Student: The target is the ribonuclease VapC from bacteria, possibly one domain of it: MLLDTCFCIDLMRESHKGLSGPATAKMAELKEHEISISLFTLCELRAGAELSKNPQLELRKINLLTEYVEILYPDSSFPVIYGEAEAVLREKGARIPVMDLLIGITAKAAEQAVLTRDTEHFSRIPGLVVETY
The binder is a nanobody of 120 residues, and the starting design reads: QVQLQESGGGLVQAGGSLRLSCAASGSLSDIYDVDWDRQAPGKQRELVATIDRDGYAMYADSVKGRFTISRDNAKNTVYLQMNSLKPEDTAVYYCNASKGRMPIGGPDYWGQGTQVTVSS

Modelled complex:
């Protein structure tokens, strides 16, 4: 299961506020599964931390998260998979934000489902299994 | 600079309803989280409800099913609809806001509070 950026943020918000919400509940369901994030999600989280009121504390939370999840990096097959998907999306007039595409292709290349609140965008990616919470 | 002002508090009978408003002096577009906290006399301040910029809401167990938080970005206002009120809901209710998606270090903006009193 590859977690999108929104899921990671929801999980951190629920923990910070001391509330058990949908992201925390879903994470408990996944305790027996392999959990991953893309490099691109990590980039988004680190950018958010740098823009925050206290970057050092936010970066510590991100570092703790990365101890529990696998970080998936693009390999040499990524450009081929990306190019094929982008061409299909453009041909259908169904383009999605570039960061969502990069995250979704990371999941597709790893043969993993993506876990997201934004099922509209990710569902446009051919052959990608999308789960919500 | 964003300033928050709560309104809508007052005296209500048990089982009644109130709607609190948290009006922002600036745009809520830069505000990621808006929280409602409450503090009863002699008690610690507790988080009641929170809503993010996309409308994703969460509630404390003590109010779940009775309170609804909502956000109107066009009016720069966040609401707390409080139904089926109980005497234990008596408190000063505070509105708080945070700019970042990751609100470590506490809120960036605070309201002054509005008193809610629920009579038996």
């Amino acid at each position: 299961m590859l977690l999108d950026t929104c899921f990671c943020i929801d999980l951190m918000r629920e923990s910070h506020k001391g509330l058990s919400g949908p992201a925390t509940a879903k994470m408990a369901e996944l305790k027996e599964h392999e959990i991953s994030i893309s490099l691109f999600t990590l980039c988004e989280l680190r950018a958010g931390a740098e823009l925050s009121k206290n970057p050092q504390l936010e970066l510590r939370k991100i570092n703790l998260l990365t101890e529990y999840v696998e970080i998936l990096y693009p390999d040499s097959s990524f450009p081929v998979i990306y190019g094929e998907a982008e061409a299909v999306l453009r041909e259908k007039g169904a383009r999605i934000p570039v960061m969502d595409l990069l995250i979704g292709i990371t999941a597709k290349a790893a043969e993993q489902a993506v876990l997201t609140r934004d099922t509209e965008h990710f569902s446009r990616i051919p052959g990608l299994v999308v789960e919500t919470y | 600079q964003v300033q928050l002002q709560e309104s809508g508090g007052g005296l209500v009978q048990a089982g009644g309803s109130l709607r609190l408003s948290c009006a922002a002096s600036g745009s809520l577009s830069d505000i990621y989280d808006v929280d409602w906290d409450r503090q009863a006399p002699g008690k610690q301040r507790e988080l009641v409800a929170t809503i993010d910029r996309d409308g994703y809401a969460m509630y404390a167990d003590s109010v779940k099913g009775r309170f609804t938080i909502s956000r109107d970005n066009a009016k720069n206002t966040v609401y707390l609809q409080m139904n089926s009120l109980k005497p234990e809901d008596t408190a000063v209710y505070y509105c708080n806001a945070s700019k970042g998606r990751m609100p470590i270090g506490g809120p960036d903006y605070w309201g002054q509070g509005t008193q809610v009193t629920v009579s038996s």
Which part of the target does it face?

Tutor: VapC proteins are best known as the toxins of bacterial toxin-antitoxin pairs. The site here is mostly helical, with loops at its edges. It mixes greasy residues (Ile9, Leu19, Leu57) with acids (Asp10, Glu14, Glu58) and bases (Arg13, Lys17, Lys53, Lys61, Arg117). The binder's first loop sets Tyr32, Asp33 and Asp35 near the target's Arg13 and Lys17. The second loop lies by Glu14, Leu19 and Arg117, and the third reaches Ile9, Glu58 and Lys53. Each chain is numbered sequentially from its first residue. Structures and binding outcomes alike are computed, and nothing has been measured.

Student: In the second loop, Met58 packs on the target's Glu14 and Leu19. Would you expect methionine 58 to alanine to help the binder engage the target?

Tutor: Yes, by a large predicted margin, so alanine 58 is carried forward. Ala58 still packs on Glu14 and Leu19. Nearby, the binder's Thr50 gains a hydrogen bond to Lys17 and Tyr56 gains one to Glu14, while Asp52 loses its salt bridge with Arg13. Perhaps the smaller side chain simply leaves its neighbours more room.

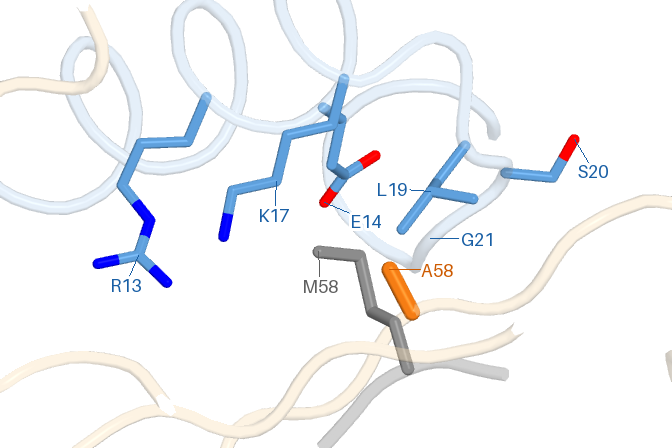
Methionine 58 to alanine, with the old side chain gray, the new one orange and the target's residues blue, among them Glu14 and Leu19. These views use one predicted model apiece and draw its polar contacts as dashes; the text follows the consensus of the predictions, so the two can differ.

Student: Tyr56 now packs on the target's Asp10, Glu14, Pro22, Arg117 and Tyr133, and its side chain hydrogen-bonds to Glu14 and to the backbone of Ala23. What does tyrosine 56 to phenylalanine do to affinity?

Tutor: It is predicted to reduce it severely, so tyrosine stays. The model doesn't settle on a trustworthy placement for this variant, so there are no new contacts to read. The mutation removes only a hydroxyl, which suggests that the polar group matters here as well as the ring.

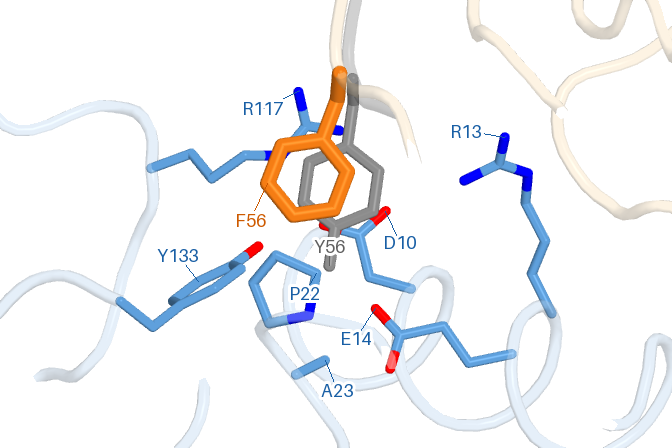
Tyrosine 56 to phenylalanine, near the target's Asp10, Glu14, Pro22, Ala23, Arg117 and Tyr133.

Student: In the third loop, Ile104 packs on the target's His16, Leu57, Glu58 and Lys61, and its backbone hydrogen-bonds to Glu58. Does isoleucine 104 to serine improve complementarity?

Tutor: Yes, predicted binding improves, and serine 104 joins the incumbent. The backbone bond to Glu58 remains, and the new side chain adds hydrogen bonds to Glu58 and to the backbone of Asn54. A small polar residue probably suits these polar neighbours better than a greasy one.

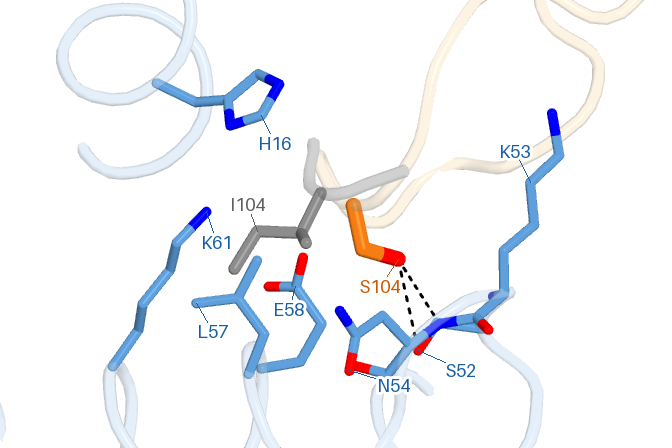
Isoleucine 104 to serine, near the target's Asn54, Leu57, Glu58 and Lys61.

Student: Next come three mutations at once: alanine 57 to asparagine, glycine 100 to aspartate and proline 103 to glycine. Ala57 sits loosely by the target's Pro22, the backbone of Gly100 hydrogen-bonds to Arg13, and Pro103 packs on Met12, Arg13, His16 and Glu58, with a backbone bond to His16. How does this variant fare against the incumbent?

Tutor: It is predicted to fare better, and all three mutations are kept. The contacts don't explain why. Asn57 and Gly103 touch the target only lightly, and Asp100 brings a negative charge close to Glu58, which looks unhelpful on its own. Since the three arrive together, none can claim the gain.

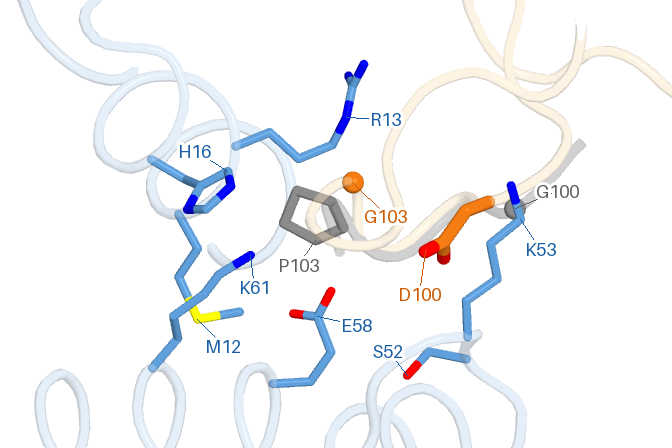
Proline 103 to glycine and glycine 100 to aspartate, near the target's Met12, Arg13, His16, Lys53 and Glu58.

Student: Pro107 has only a loose contact with the target's Lys53. What does proline 107 to serine do to binding?

Tutor: It leaves predicted binding about unchanged, so the incumbent keeps its proline. Ser107 is just as loosely placed by Lys53. A residue that makes so little contact probably has little to lose.

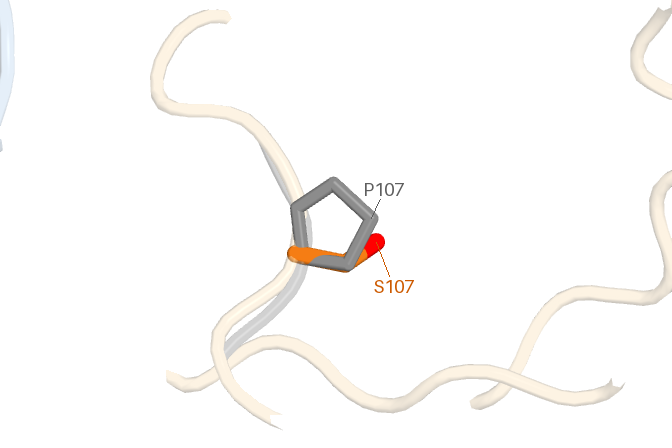
Proline 107 to serine, with no target residue close enough to be drawn.

Student: Gly103 now lies lightly against the target's Arg13, His16, Lys17 and Glu58. Would you expect glycine 103 to isoleucine to help?

Tutor: No, it is predicted to hinder engagement, and glycine stays. Ile103 does pack on Arg13, His16 and Lys61, and its backbone bonds to Glu58, but Met102 loses its backbone bond to Lys61. A bulky, greasy side chain among charged residues may cost more than its added contact returns.

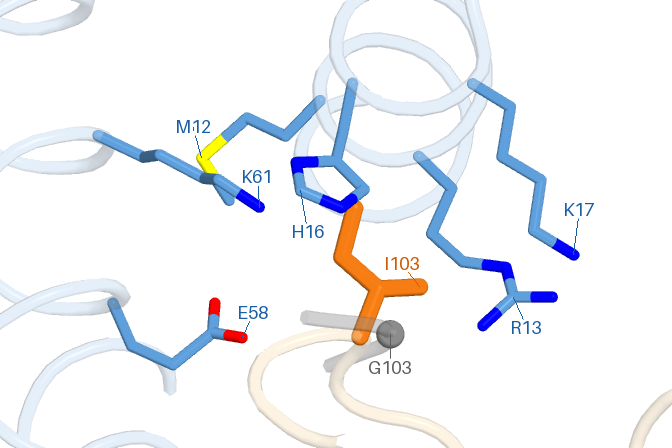
Glycine 103 to isoleucine, near the target's Arg13, His16, Lys17, Glu58 and Lys61.

Student: The backbone of Gly106 hydrogen-bonds to the target's Lys53. What does glycine 106 to proline do to affinity?

Tutor: Very little, according to the prediction, and the incumbent stands. The backbone bond to Lys53 survives, which may be why the swap is tolerated.

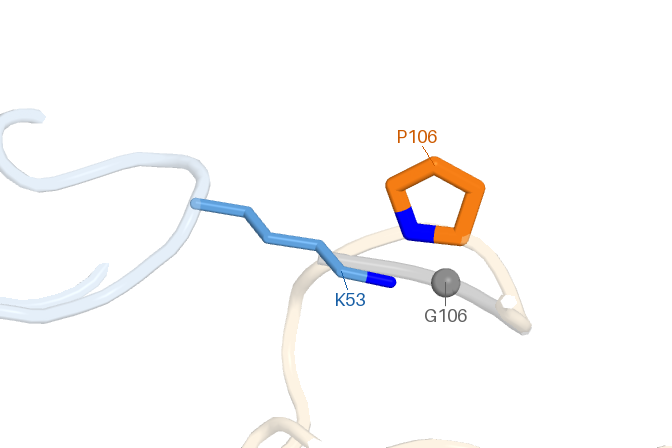
Glycine 106 to proline, beside the target's Lys53.

Student: Another triple: aspartate 33 to glutamate, aspartate 100 to glycine and arginine 101 to phenylalanine. Asp33 packs on the target's Arg13 and makes salt bridges with Arg13 and Lys17, Asp100 sits near Glu58, and Arg101 packs on Ile9. Does this improve complementarity?

Tutor: No, predicted binding worsens, and none of the three is kept. Glu33 holds both salt bridges and Phe101 packs on Ile9 and Gly48, yet Thr50 loses its contacts with Lys17 and Leu19. The trio alone can't show which mutation does the harm.

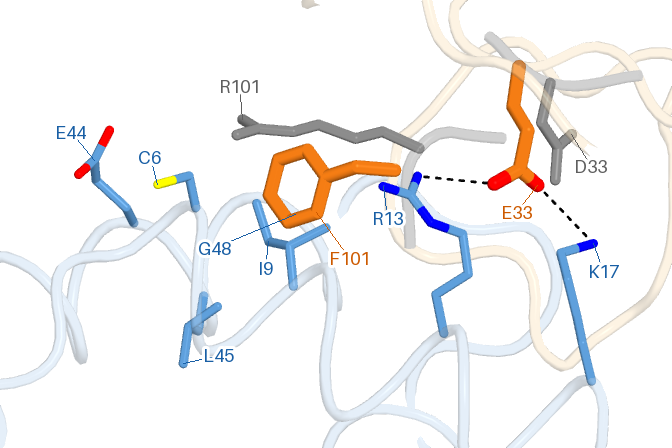
Arginine 101 to phenylalanine and aspartate 33 to glutamate, near the target's Ile9, Arg13, Lys17 and Gly48.

Student: Then take aspartate 33 to glutamate by itself, starting from the same contacts with Arg13 and Lys17. How does it fare against the incumbent?

Tutor: Far worse, in the prediction, so aspartate 33 remains. This mutation is therefore harmful without the other two. Both salt bridges persist, but Thr50 again loses Lys17 and Leu19. The charge is unchanged, so the likelier problem is the longer side chain.

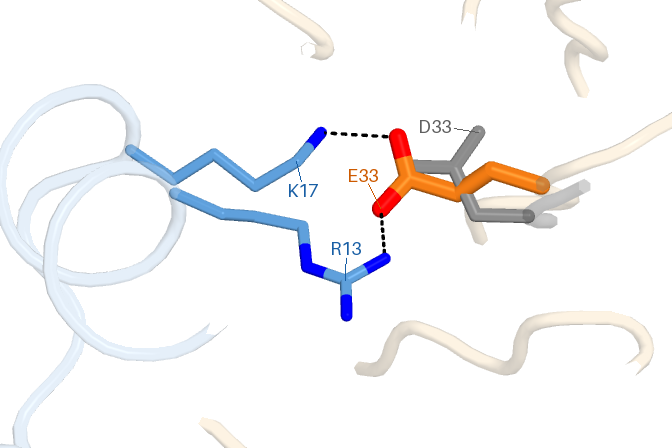
Aspartate 33 to glutamate, near the target's Arg13 and Lys17.

Student: Asn57 rests lightly near the target's Gly21 and Pro22. What does asparagine 57 to tyrosine do to binding?

Tutor: It is predicted to impair it badly, and asparagine stays. Tyr57 has only a light contact with Pro22, while Asp33 stops packing on Arg13 and Thr50 loses Lys17 and Leu19. A large ring that finds no firm partner may be disturbing its surroundings.

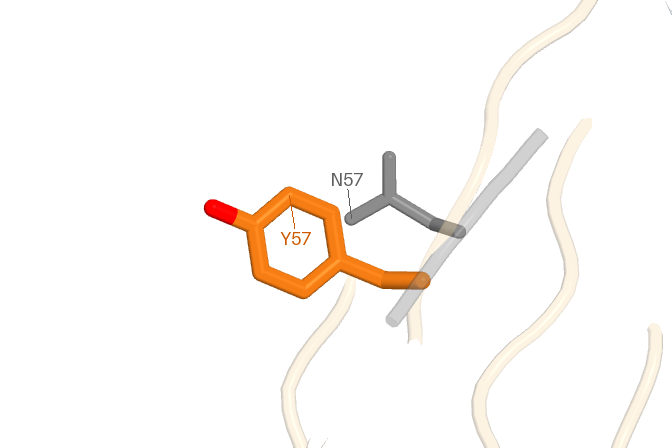
Asparagine 57 to tyrosine, with no target residue close enough to be drawn.

Student: Tyr59 pairs with the target's Ser20, backbone to backbone. Would you expect tyrosine 59 to phenylalanine to help?

Tutor: Predicted engagement is about the same, so the incumbent is unchanged. The backbone pairing with Ser20 persists. That contact doesn't involve the side chain, so losing the hydroxyl plausibly matters little.

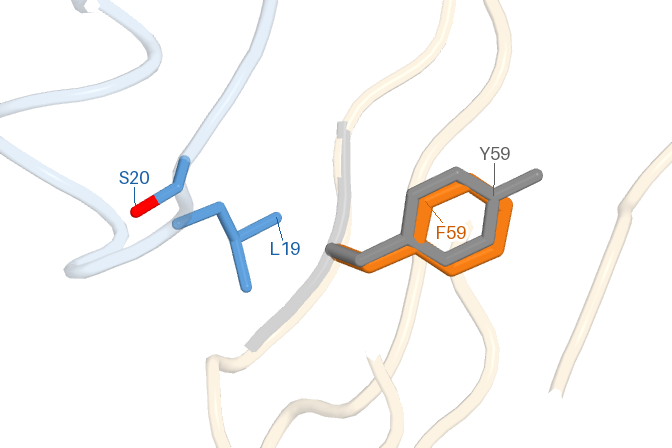
Tyrosine 59 to phenylalanine, near the target's Leu19 and Ser20.

Student: Back to position 58, where Ala58 packs on the target's Glu14 and Leu19. What does alanine 58 to glutamine do to affinity?

Tutor: It is predicted to lower it greatly, and alanine stays. Gln58 packs on Leu19 and Pro22 but no longer on Glu14, and Thr50 loses both of its contacts. Methionine was also predicted to be worse than alanine here, so size is the likely fault.

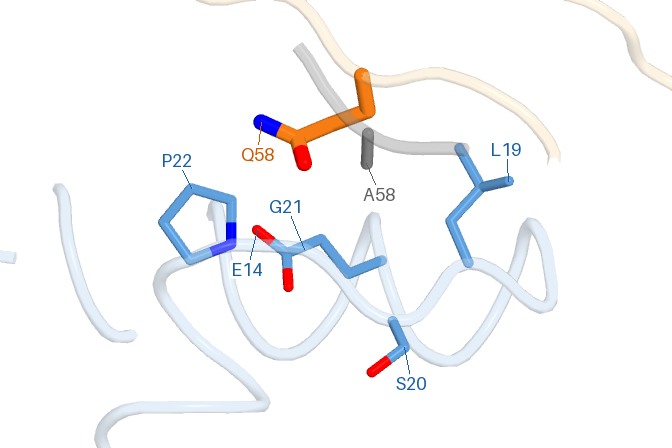
Alanine 58 to glutamine, near the target's Glu14, Leu19 and Pro22.

Student: And aspartate 33 to glycine, which takes away the side chain that meets Arg13 and Lys17? Does that improve complementarity?

Tutor: No, predicted binding worsens greatly, and aspartate stays. Gly33 has no lasting contact with the target, and Thr50 loses Lys17 and Leu19 once more. With no side chain, nothing polar is left to answer Arg13.

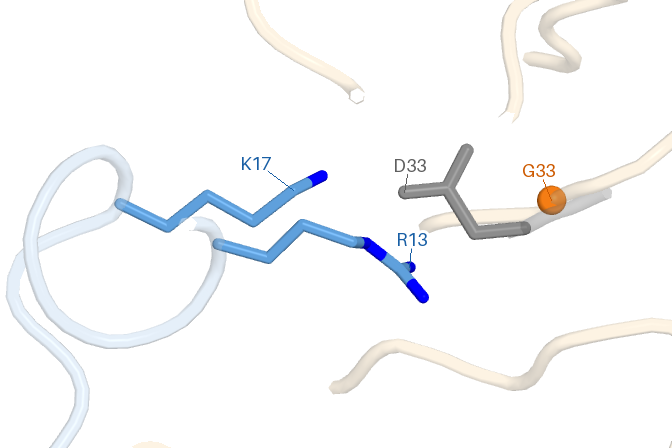
Aspartate 33 to glycine, near the target's Arg13 and Lys17.

Student: A further triple: aspartate 35 to glutamate, tyrosine 56 to arginine and asparagine 57 to histidine. Asp35 makes a salt bridge with the target's Lys17, Tyr56 has its packing and hydrogen bonds around Glu14 and Ala23, and Asn57 lies near Gly21 and Pro22. How does it compare with the incumbent?

Tutor: It is predicted to fare far worse, and all three are dropped. Glu35 keeps its salt bridge and His57 stays lightly placed, but Arg56 gives up Glu14 and Ala23 and sits close to Arg117, like charge by like charge. That is a plausible cause, though the three can't be separated.

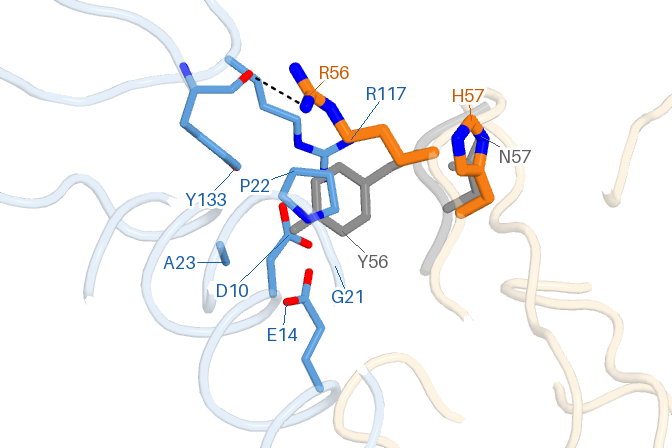
Tyrosine 56 to arginine and asparagine 57 to histidine, near the target's Glu14, Pro22, Ala23, Arg117 and Tyr133.

Student: Tyr32 packs on the target's Arg13. What does tyrosine 32 to aspartate do to binding?

Tutor: It is predicted to impair it, so tyrosine stays. Asp32 makes no steady contact with the target, despite the basic Arg13 nearby, and Asp33 stops packing on Arg13. The loss of the aromatic ring's packing is the likely reason.

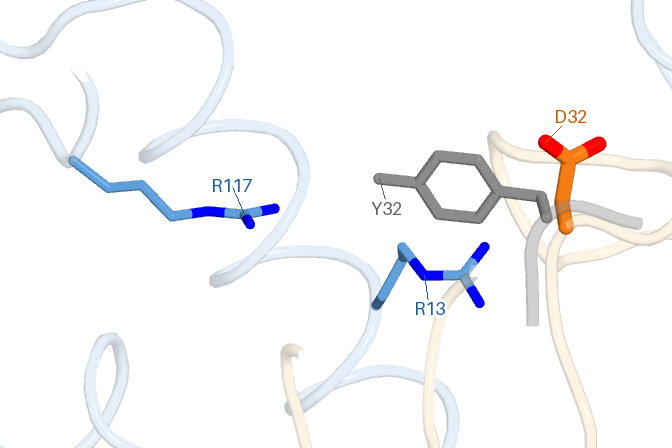
Tyrosine 32 to aspartate, near the target's Arg13 and Arg117.

Student: One more change at position 33, aspartate to serine, again giving up the salt bridges with Arg13 and Lys17. Would you expect it to help?

Tutor: Predicted engagement is about the same, and the incumbent keeps aspartate. Ser33 hydrogen-bonds to Arg13, and Thr50 loses its bond to Lys17 but still packs on Leu19. A short polar side chain seems to be enough, even without the charge.

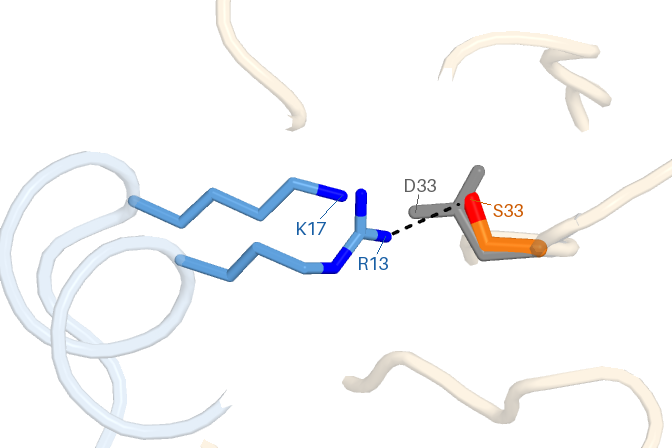
Aspartate 33 to serine, near the target's Arg13 and Lys17.

Student: And aspartate 35 to tyrosine, tyrosine 59 to phenylalanine and serine 104 to tyrosine together? Asp35 bridges to the target's Lys17, Tyr59 pairs with Ser20 through its backbone, and Ser104 bonds to Glu58. What happens to affinity?

Tutor: The prediction leaves it about where it was, so the incumbent stands. Tyr35 loses Lys17 without gaining a steady contact, Phe59 keeps its pairing, and Tyr104 packs on Asn54 and Leu57 but gives up Glu58. The contacts don't show whether losses and gains cancel or the lost bonds matter little.

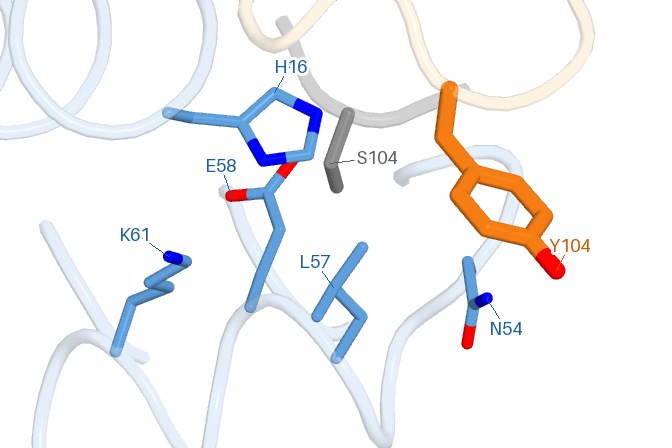
Serine 104 to tyrosine, near the target's Asn54, Leu57 and Glu58.

Student: Which design is best overall?

Tutor: The one carrying alanine 58, serine 104, asparagine 57, aspartate 100 and glycine 103, predicted to bind far better than the starting design: QVQLQESGGGLVQAGGSLRLSCAASGSLSDIYDVDWDRQAPGKQRELVATIDRDGYNAYADSVKGRFTISRDNAKNTVYLQMNSLKPEDTAVYYCNASKDRMGSGGPDYWGQGTQVTVSS

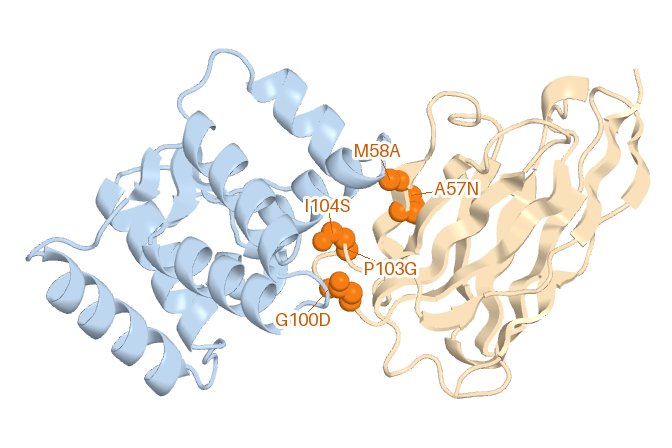
The whole final complex, target pale blue and binder pale orange, with the side chains that differ from the start as orange spheres.

Student: So what does this target want from a binder?

Tutor: The predictions favor a tyrosine at 56, with both its ring and its hydroxyl, amid Glu14, Ala23 and Arg117. They favor a small residue at 58, where alanine surpasses both methionine and glutamine. Facing Arg13, they favor an aromatic at 32 and a short polar side chain at 33: aspartate or serine, but neither glutamate nor glycine. At 104, serine is preferred to isoleucine, though tyrosine is tolerated in company with other changes.

Bulk is best avoided at 57 and 103, where tyrosine and isoleucine respectively do harm. Asparagine 57, aspartate 100 and glycine 103 came in together, so their separate merits remain open. Positions 59, 106 and 107 tolerate the single changes tried. The salt bridge from Asp35 to Lys17 may be dispensable, but that rests on one combined variant. Above all, keeping a contact isn't enough: glutamate 33 holds its salt bridges and is still predicted to bind far worse.